# Fitting an antibody Fv to a helical face of a DUF1877 protein

A histidine stands out from a helix of the target, a DUF1877 family protein from Bacillaceae. The starting Fv surrounds it with light-chain residues, while the heavy chain covers the end of that helix and an acidic patch nearby.

Target: MGYDISLYKIPTKLKDQYINEDDLYDIAYGDDDENYLLAYTNFSMGNPKSSDFAEVFDIFLTNNDYFKIYKMSDYHEAKSRLQTMDIDDGLLERINKFLNIIENELNKGEIIFFCCG

Starting Fv: VH: DVQLQESGPSLVKPSQTLSLTCSVTGDSVSSKAWSWIRKFPGNRLEYMGYVNRKGNAGYNPSLKSRISITRDTSKNQYYLDLNSVTTEDTATYYCANLLLSYWGQGTLVTVSA VL: DIVLTQSPATLSVTPGNSVSLSCRASQSVGEYLHWYQQKSHESPRLLIKFVSERASGIPSRFSGSGSGTDFTLSINSVETEDFGMYFCQQNNQPTYTFGGGTKLEIK

This is the structural model for those sequences.
Amino acid sequence: MGYDISLYKIPTKLKDQYINEDDLYDIAYGDDDENYLLAYTNFSMGNPKSSDFAEVFDIFLTNNDYFKIYKMSDYHEAKSRLQTMDIDDGLLERINKFLNIIENELNKGEIIFFCCG
Amino acid sequence: DVQLQESGPSLVKPSQTLSLTCSVTGDSVSSKAWSWIRKFPGNRLEYMGYVNRKGNAGYNPSLKSRISITRDTSKNQYYLDLNSVTTEDTATYYCANLLLSYWGQGTLVTVSA
Amino acid sequence: DIVLTQSPATLSVTPGNSVSLSCRASQSVGEYLHWYQQKSHESPRLLIKFVSERASGIPSRFSGSGSGTDFTLSINSVETEDFGMYFCQQNNQPTYTFGGGTKLEIK
């Protein structure tokens, strides 16, 4: 058991609307969740790499639902924090995969969010 | 709310070590990276360095032989030590988070015989 | 180190008028250029992050623009509380650097 961390995009029909936490829950845990899933990773309970991952992206690891909508400024802040962190190569590769997906989707105009839980 | 407060001597003699403390409230010093910055007379700002979440520091190369940034997680504090000071080290010293989005109030340190 | 050159050094303005402050980098800093305000006896305050994004609570009369090496902070209809020092800052590389500052003063 451990922490599951997912990145989702918002369905096109919701992009022009106010998006609340129930909307994010329905996307992440709905029947069609695989259609909006952009990236996934997990960490074993007690794995110290999880706290490094969480620090880069400024997210909370929890077994309760946690959602964070990610903006371009959040992406740039993550890149900035990474400059000063001591990250092993394997974790850095996982982090960079998420960063690349985030940048690409945000440049397309997508609204994206992290889900932990 | 996270708050940062600098403390230490306001007067240091040349050749001595300048030692400052930043007290952190509202967050754990071990959960983030933290910075020291100084402002000289004449309004010039200089980034001095950081300490990261693992307690490792990075320094401005111009200060690297004289500077140490450390922390004490049990006191929720981080520190600046600047060795062999001269009058050119007279400045207001600030602690801040890594990305410089929030700062302490600053403390003036005068280096004088 | 990346050198940030701000101009003018001092800018005198009558409240209600608009101004532009310049920051030029010695090499490209990408999007990693930020603006700070510092009033007398206060700590620096983040105004604009990543070239153009206003920090929380910053009035809309402040705006930022530019790219690469040339950046501008604009203040529309300067108010009396806006007088003070303005600094640009880059974090494209870990030895973060600041510009020399522009003093905004009443004309």
């Amino acid at each position: 058991m451990g922490y599951d961390i997912s990145l989702y995009k918002i369905p096109t029909k919701l992009k022009d609307q106010y998006i609340n936490e129930d909307d994010l829950y329905d996307i992440a845990y709905g029947d069609d969740d695989e259609n909006y899933l952009l990236a996934y990773t997990n960490f074993s309970m007690g794995n110290p790499k999880s706290s490094d991952f969480a620090e880069v992206f400024d997210i909370f690891l929890t077994n309760n639902d946690y959602f964070k909508i990610y903006k371009m400024s959040d992406y740039h802040e993550a890149k900035s924090r990474l400059q000063t962190m001591d990250i092993d190569d394997g974790l850095l590769e996982r982090i960079n995969k998420f960063l690349n997906i985030i940048e690409n989707e945000l440049n397309k105009g997508e609204i994206i969010f992290f889900c932990c839980g | 709310d996270v708050q940062l407060q600098e403390s230490g001597p306001s007067l240091v003699k040349p050749s001595q070590t300048l030692s400052l403390t930043c007290s952190v409230t509202g967050d754990s010093v071990s959960s983030k990276a933290w910075s020291w910055i100084r402002k000289f007379p004449g309004n010039r700002l200089e980034y001095m360095g950081y300490v990261n979440r693992k307690g490792n520091a990075g320094y401005n190369p111009s200060l690297k032989s004289r500077i140490s940034i450390t922390r004490d997680t049990s006191k929720n504090q981080y520190y600046l030590d600047l060795n062999s000071v001269t009058t050119e080290d007279t400045a207001t010293y600030y602690c801040a988070n890594l990305l410089l989005s929030y700062w302490g109030q600053g403390t003036l340190v005068t280096v004088s015989a | 180190d990346i050198v940030l050159t701000q101009s003018p050094a001092t800018l005198s303005v009558t409240p209600g008028n608009s101004v532009s402050l310049s920051c030029r980098a010695s090499q490209s800093v990408g999007e990693y250029l930020h603006w700070y305000q510092q009033k007398s006896h206060e700590s620096p305050r983040l105004l604009i992050k990543f070239v153009s994004e206003r920090a929380s609570g910053i009035p809309s009369r402040f705006s930022g623009s530019g790219s690469g090496t040339d950046f501008t902070l604009s203040i529309n209809s300067v108010e009396t509380e806006d007088f003070g020092m303005y600094f640009c800052q880059q974090n494209n590389q870990p030895t973060y650097t600041f510009g020399g500052g522009t003093k905004l003063e009443i004309k």

Every structure and binding effect here comes from a model that predicts the complex and judges its interface, so nothing is measured. Numbering runs sequentially along each chain and follows no antibody scheme.

## Mutant 1

Heavy-chain Y50P replaces a ring resting on target T84, and light-chain Y96D replaces one grazing target S80, Q83 and T84. The mutant is expected to be a much weaker binder. The model cannot place it reliably; proline may distort the strand, and aspartate may bury an unpaired charge.

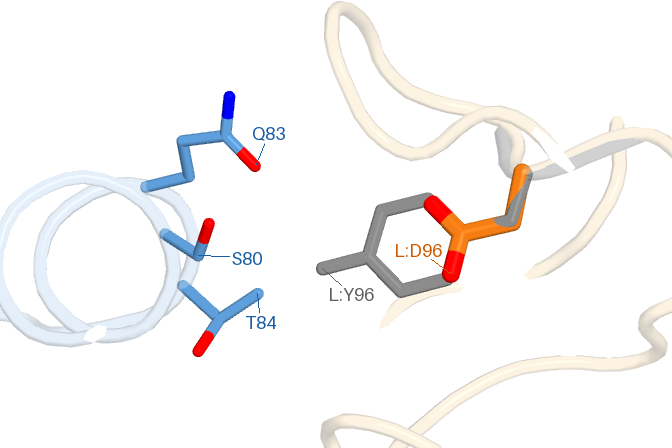
Light-chain Y96D, overlaid on the earlier pose, with the old side chain gray, the new one orange and target S80, Q83 and T84 blue. Here and below, any dashes link polar atoms that lie close in one sampled model; the text follows the consensus of the predictions, so the two can differ.

## Mutant 2

Heavy-chain R53L replaces an arginine that pairs with target D52 and lies against S51 and E55. Light-chain E31K, K49R and P94V alter, respectively, a contact with target H76, a salt bridge to E77 and a glancing touch on Q83. By the model, binding is far less likely. Leucine retains only target E55, and neighbouring hydrogen bonds to target D86 disappear. Losing a positive charge at this acidic patch plausibly contributes.

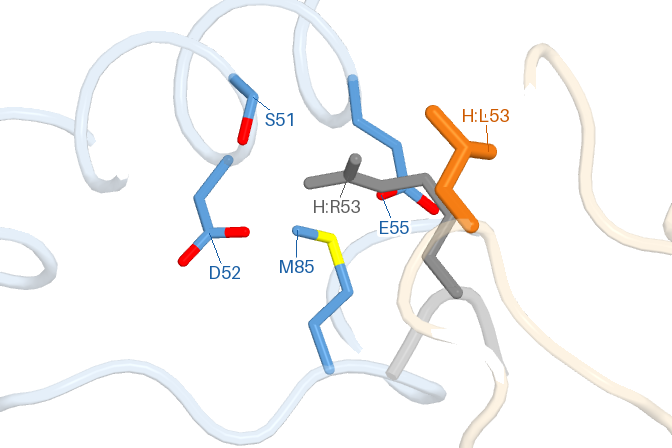
Heavy-chain R53L beside target S51, D52, E55 and M85.

## Mutant 3

Light-chain Y32Q replaces a tyrosine that both leans on and hydrogen-bonds to the target histidine, H76. A weaker binder is expected. Glutamine bonds to target S80 instead, apparently a poor exchange for the hold on the histidine.

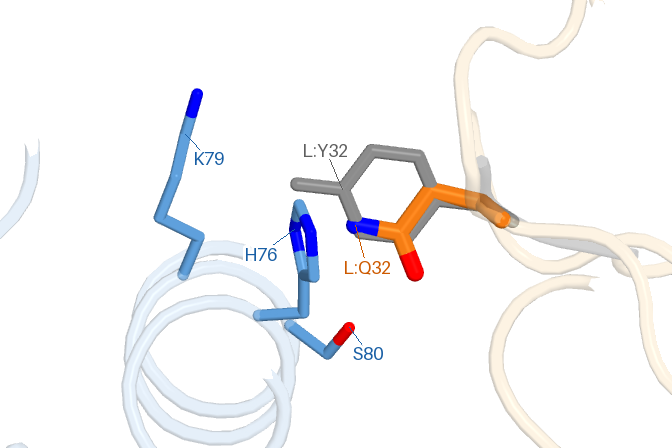
Light-chain Y32Q with target H76, K79 and S80.

## Mutant 4

Light-chain K49R, now alone, changes the framework lysine paired with target E77. The predicted likelihood of binding stays about the same. Arginine preserves the salt bridge, suggesting that either cation serves. The starting Fv remains the working design.

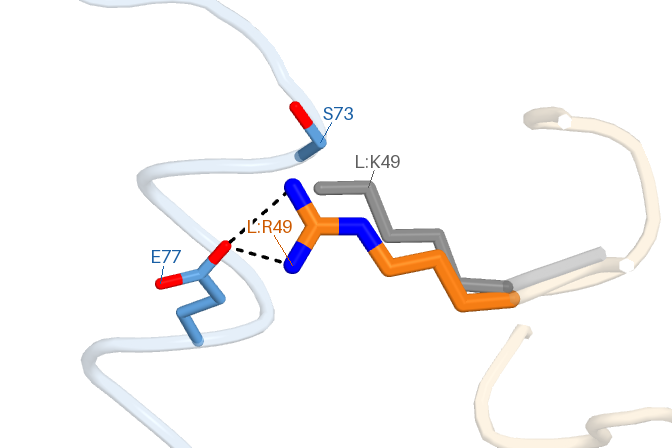
Light-chain K49R near target S73 and E77.

## Mutant 5

Heavy-chain K54S shortens a lysine that reaches target D52 and the D86 backbone, while light-chain R54L changes a residue without steady target contact. This mutant is expected to be a stronger binder and becomes the working design. Serine hydrogen-bonds to target D86, and heavy-chain K32 gains a salt bridge to target E55. A short donor may fit this loop better, though neither replacement is tested alone.

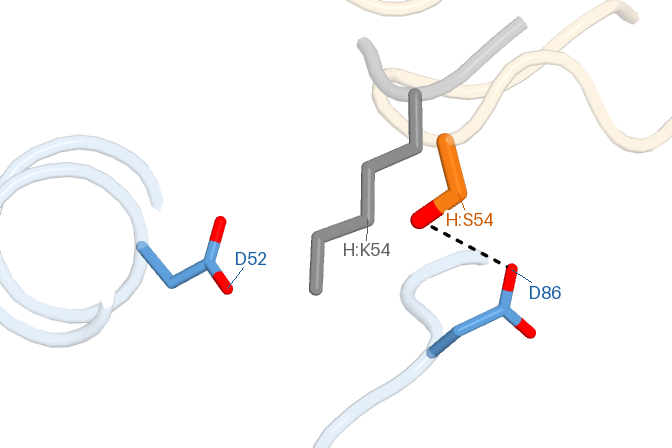
Heavy-chain K54S with target D52 and D86.

## Mutant 6

Light-chain Y32L puts an aliphatic side chain where tyrosine holds target H76. The model finds it much less likely to bind. Leucine still touches the histidine but cannot hydrogen-bond, so nonpolar contact alone seems insufficient.

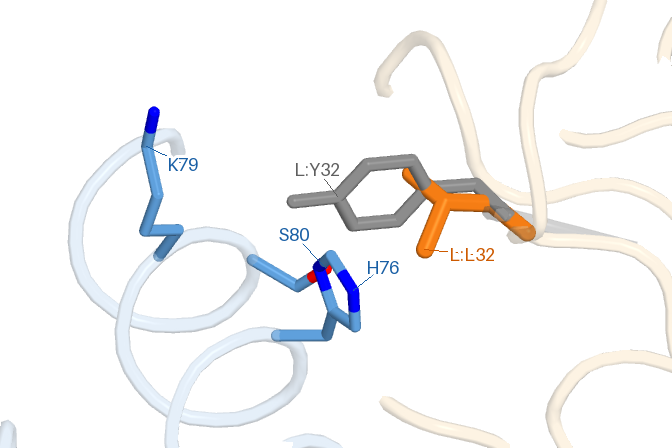
Light-chain Y32L beside target H76, K79 and S80.

## Mutant 7

Light-chain E53P removes a glutamate that, in the working design, pairs with target K71 and hydrogen-bonds to S73. It is expected to bind more weakly. Proline makes neither contact, and heavy-chain links to target S51 and E55 also go, perhaps because the whole Fv shifts.

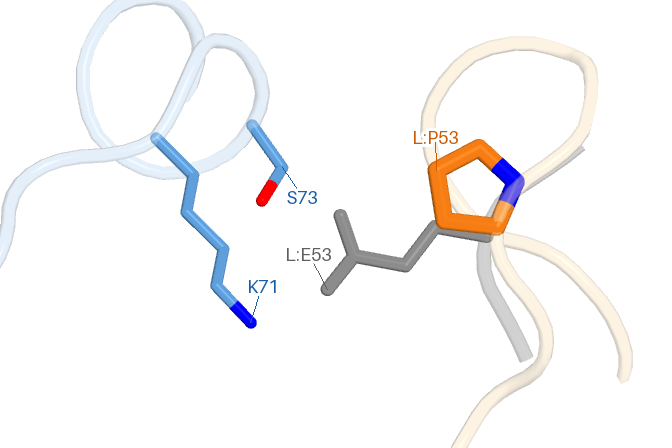
Light-chain E53P near target K71 and S73.

## Mutant 8

Heavy-chain K32N replaces the salt-bridge partner of target E55, and light-chain Y96Q replaces the ring skimming target S80, Q83 and T84. A much weaker binder is predicted. Neither amide finds a steady partner, and heavy-chain hydrogen bonds to target S51 and D86 are lost. The missing charge, the missing ring or both could be responsible.

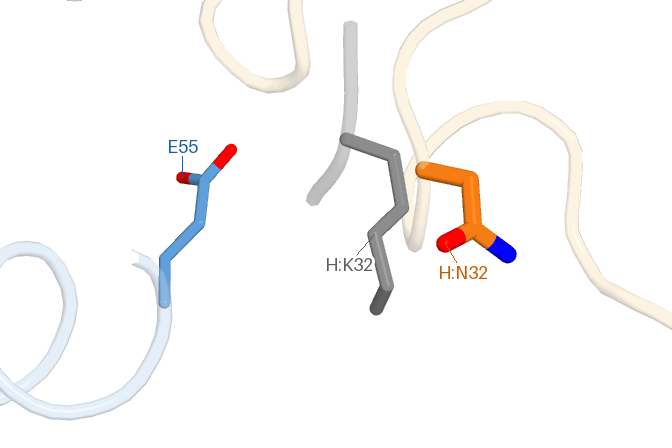
Heavy-chain K32N with target E55.

## Mutant 9

Light-chain Y32R and Y96N exchange two tyrosines, one holding target H76 and one lightly touching the helix around Q83. Binding is far less likely by the model, which settles on no dependable arrangement. Flexible or small polar side chains may cover the helix less well than rings.

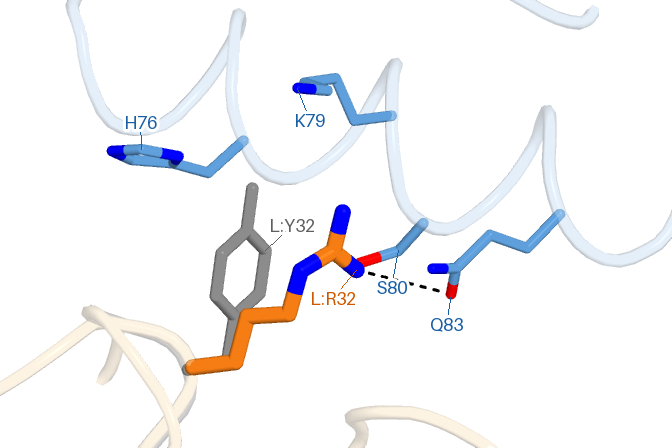
Light-chain Y32R with target H76, K79, S80 and Q83.

## Mutant 10

Heavy-chain K32R alters the partner of target E55, and N52Q lengthens the amide bonded to target D86 and the T84 backbone. Light-chain Y32W and Y96F change the rings on target H76 and near Q83. This is expected to be a far weaker binder. No trustworthy complex emerges to show why, although each replacement keeps its broad chemical class.

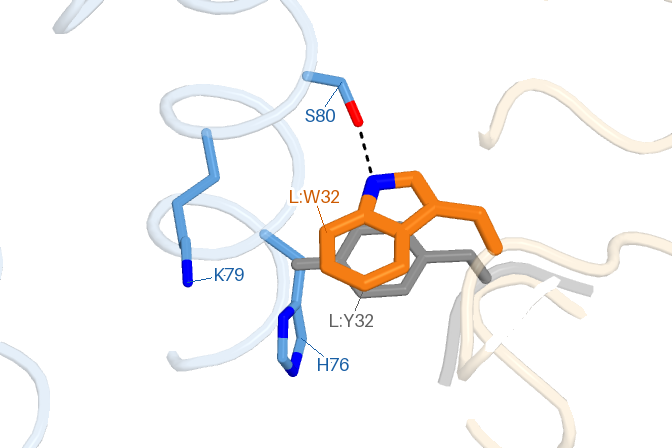
Light-chain Y32W beside target H76, K79 and S80.

## Mutant 11

Heavy-chain K32Y and Y50H change residues touching target E55 and T84, respectively. Light-chain E31H and F50H change two neighbours of target H76, the phenylalanine also covering S73 and E77. The model rates binding as much less likely. Placement is uncertain, so lost charge pairing and lost hydrophobic surface are only possible causes.

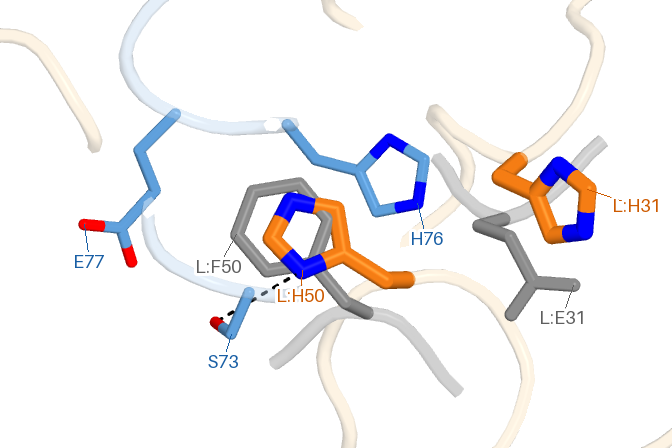
Light-chain F50H and E31H with target S73, H76 and E77.

## Mutant 12

Light-chain Y96W enlarges the ring that just reaches target S80, Q83 and T84. The mutant is expected to bind about as well as the working design and is not kept. Tryptophan lies against target Q83 and T84 and hydrogen-bonds to Q83, but heavy-chain K32 lets go of target E55 and heavy-chain N52 loses its bond to D86. Gains and losses may cancel.

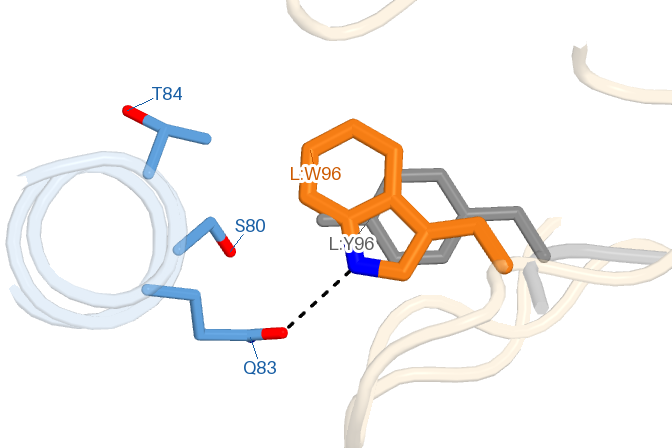
Light-chain Y96W near target S80, Q83 and T84.

## Mutant 13

Heavy-chain R53K replaces the arginine engaging target S51, D52 and E55. Light-chain Y96W returns near target Q83, joined by light-chain S52D and P94L at positions without steady contact. By the model, the combination is more likely to bind, and all four enter the working design.

Light-chain L94 and W96 both press against target Q83 and hydrogen-bond to it, the leucine through its backbone. The new lysine stays on target E55, while the aspartate finds no partner. Since tryptophan alone changes little, its companions probably matter, perhaps by enclosing the glutamine more fully.

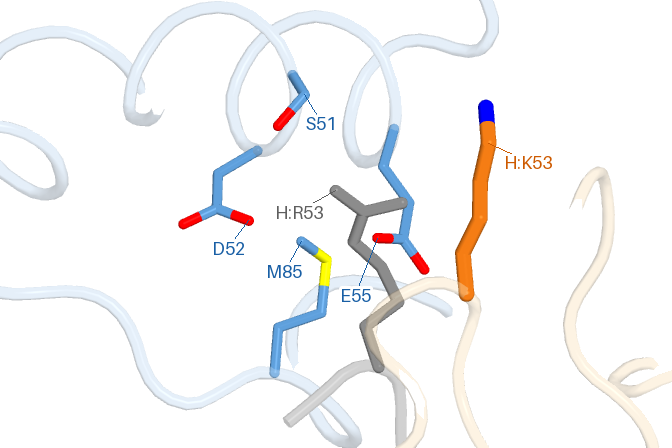
Heavy-chain R53K with target S51, D52, E55 and M85.

## Mutant 14

Heavy-chain L98Q replaces a leucine lying on target R81 and T84. Light-chain L94F and W96Y change two partners of target Q83, and T95P changes the noncontacting residue between them. Predicted binding is essentially unchanged, so the working design stands. Glutamine adds hydrogen bonds to target T84 and the S80 backbone, and tyrosine keeps Q83, but phenylalanine loses contact, possibly offsetting the gain.

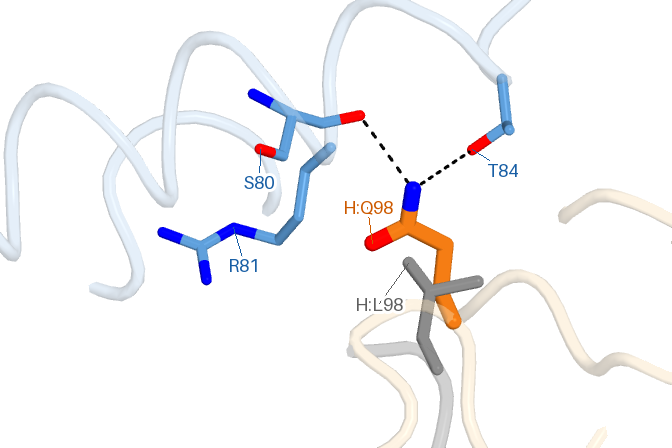
Heavy-chain L98Q beside target S80, R81 and T84.

## Mutant 15

Heavy-chain L98E puts an acid where leucine meets target R81 and T84, while light-chain E31D, Y32L and F50W change the three side chains around target H76. A much weaker binder is expected. Aspartate and tryptophan retain their predecessors' contacts, but glutamate and leucine hardly reach the target, and the salt bridge to target E77 breaks. Light-chain Y32L, already costly alone, is a likely contributor.

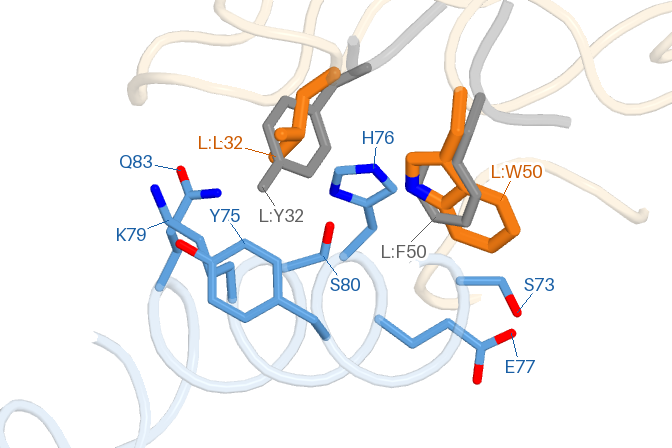
Light-chain F50W and Y32L along the target helix, including S73, H76, E77 and K79.

## Mutant 16

Light-chain E53D shortens a glutamate that by now only brushes target S73. The model finds binding about equally likely, and the replacement is not retained. Aspartate is just as peripheral and carries the same charge, which may explain the indifference.

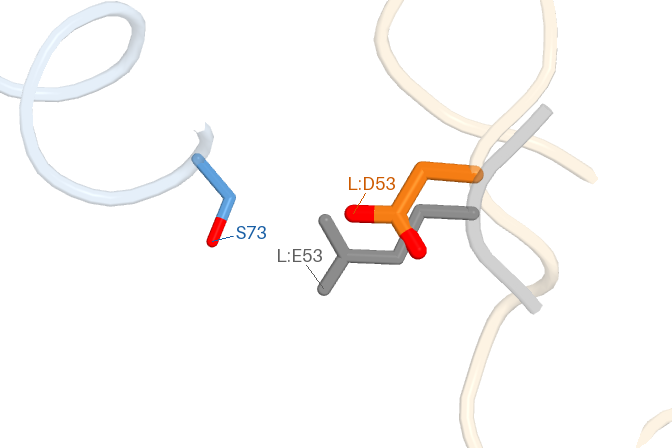
Light-chain E53D near target S73.

## Mutant 17

Heavy-chain Y50A strips the ring from target T84, while heavy-chain L98Y enlarges the residue against target R81 and T84. The pair is expected to make a far weaker binder. Without a reliable complex, a cavity at one position and crowding at the other remain guesses.

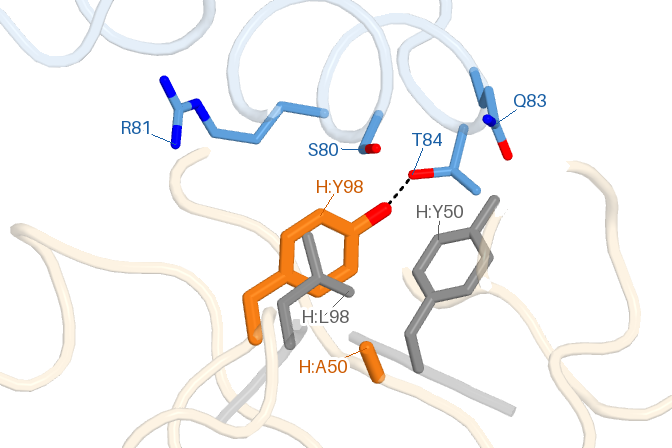
Heavy-chain L98Y and Y50A with target S80, R81, Q83 and T84.

## Mutant 18

Heavy-chain L98G removes the side chain resting on target R81 and T84. The mutant is expected to be a stronger binder and is carried forward. Glycine makes no steady contact, but heavy-chain N52 regains its hydrogen bond to target D86 and heavy-chain K53 gains one to target S51. Extra room or backbone freedom may let the heavy chain settle better.

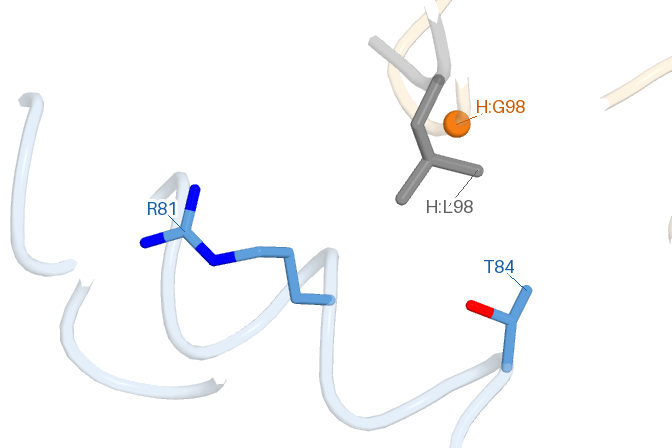
Heavy-chain L98G beside target R81 and T84.

## What the target wants

Mutant 18 is the best design overall and, by the model, is far more likely to bind than the starting Fv. It carries heavy-chain R53K, K54S and L98G with light-chain S52D, R54L, P94L and Y96W.

Final Fv: VH: DVQLQESGPSLVKPSQTLSLTCSVTGDSVSSKAWSWIRKFPGNRLEYMGYVNKSGNAGYNPSLKSRISITRDTSKNQYYLDLNSVTTEDTATYYCANGLLSYWGQGTLVTVSA VL: DIVLTQSPATLSVTPGNSVSLSCRASQSVGEYLHWYQQKSHESPRLLIKFVDELASGIPSRFSGSGSGTDFTLSINSVETEDFGMYFCQQNNQLTWTFGGGTKLEIK

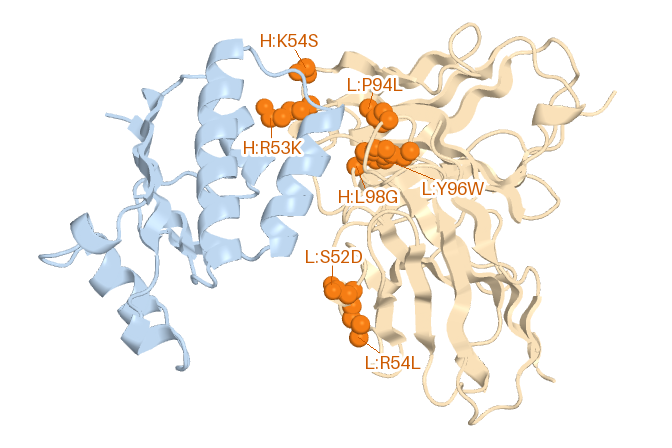
The final complex, with the target pale blue, the binder pale orange and side chains that differ from the start as orange spheres.

The predictions favor aromatic cover for target H76, especially light-chain Y32, which combines a ring with a hydrogen bond, alongside light-chain F50. Nearby, they favor a cation at light-chain 49 for target E77 and an acid at light-chain 53 near target S73. Farther along the helix, light-chain N91, L94 and W96 give target Q83 both hydrogen bonds and nonpolar enclosure.

On the heavy chain, the favored arrangement has Y50 against target T84, L99 across target E77, S80 and R81, and glycine at position 98. Heavy-chain N52 and N56 offer amides to target D86, position 54 is small and polar, and a cation at position 53 meets target D52.

The predictions argue against glutamine or leucine at light-chain 32 and proline at light-chain 53. Replacing heavy-chain Y50, neutralizing heavy-chain 53 or removing the ring at light-chain 96 also looks unfavorable, though that evidence comes only from mutants with several replacements.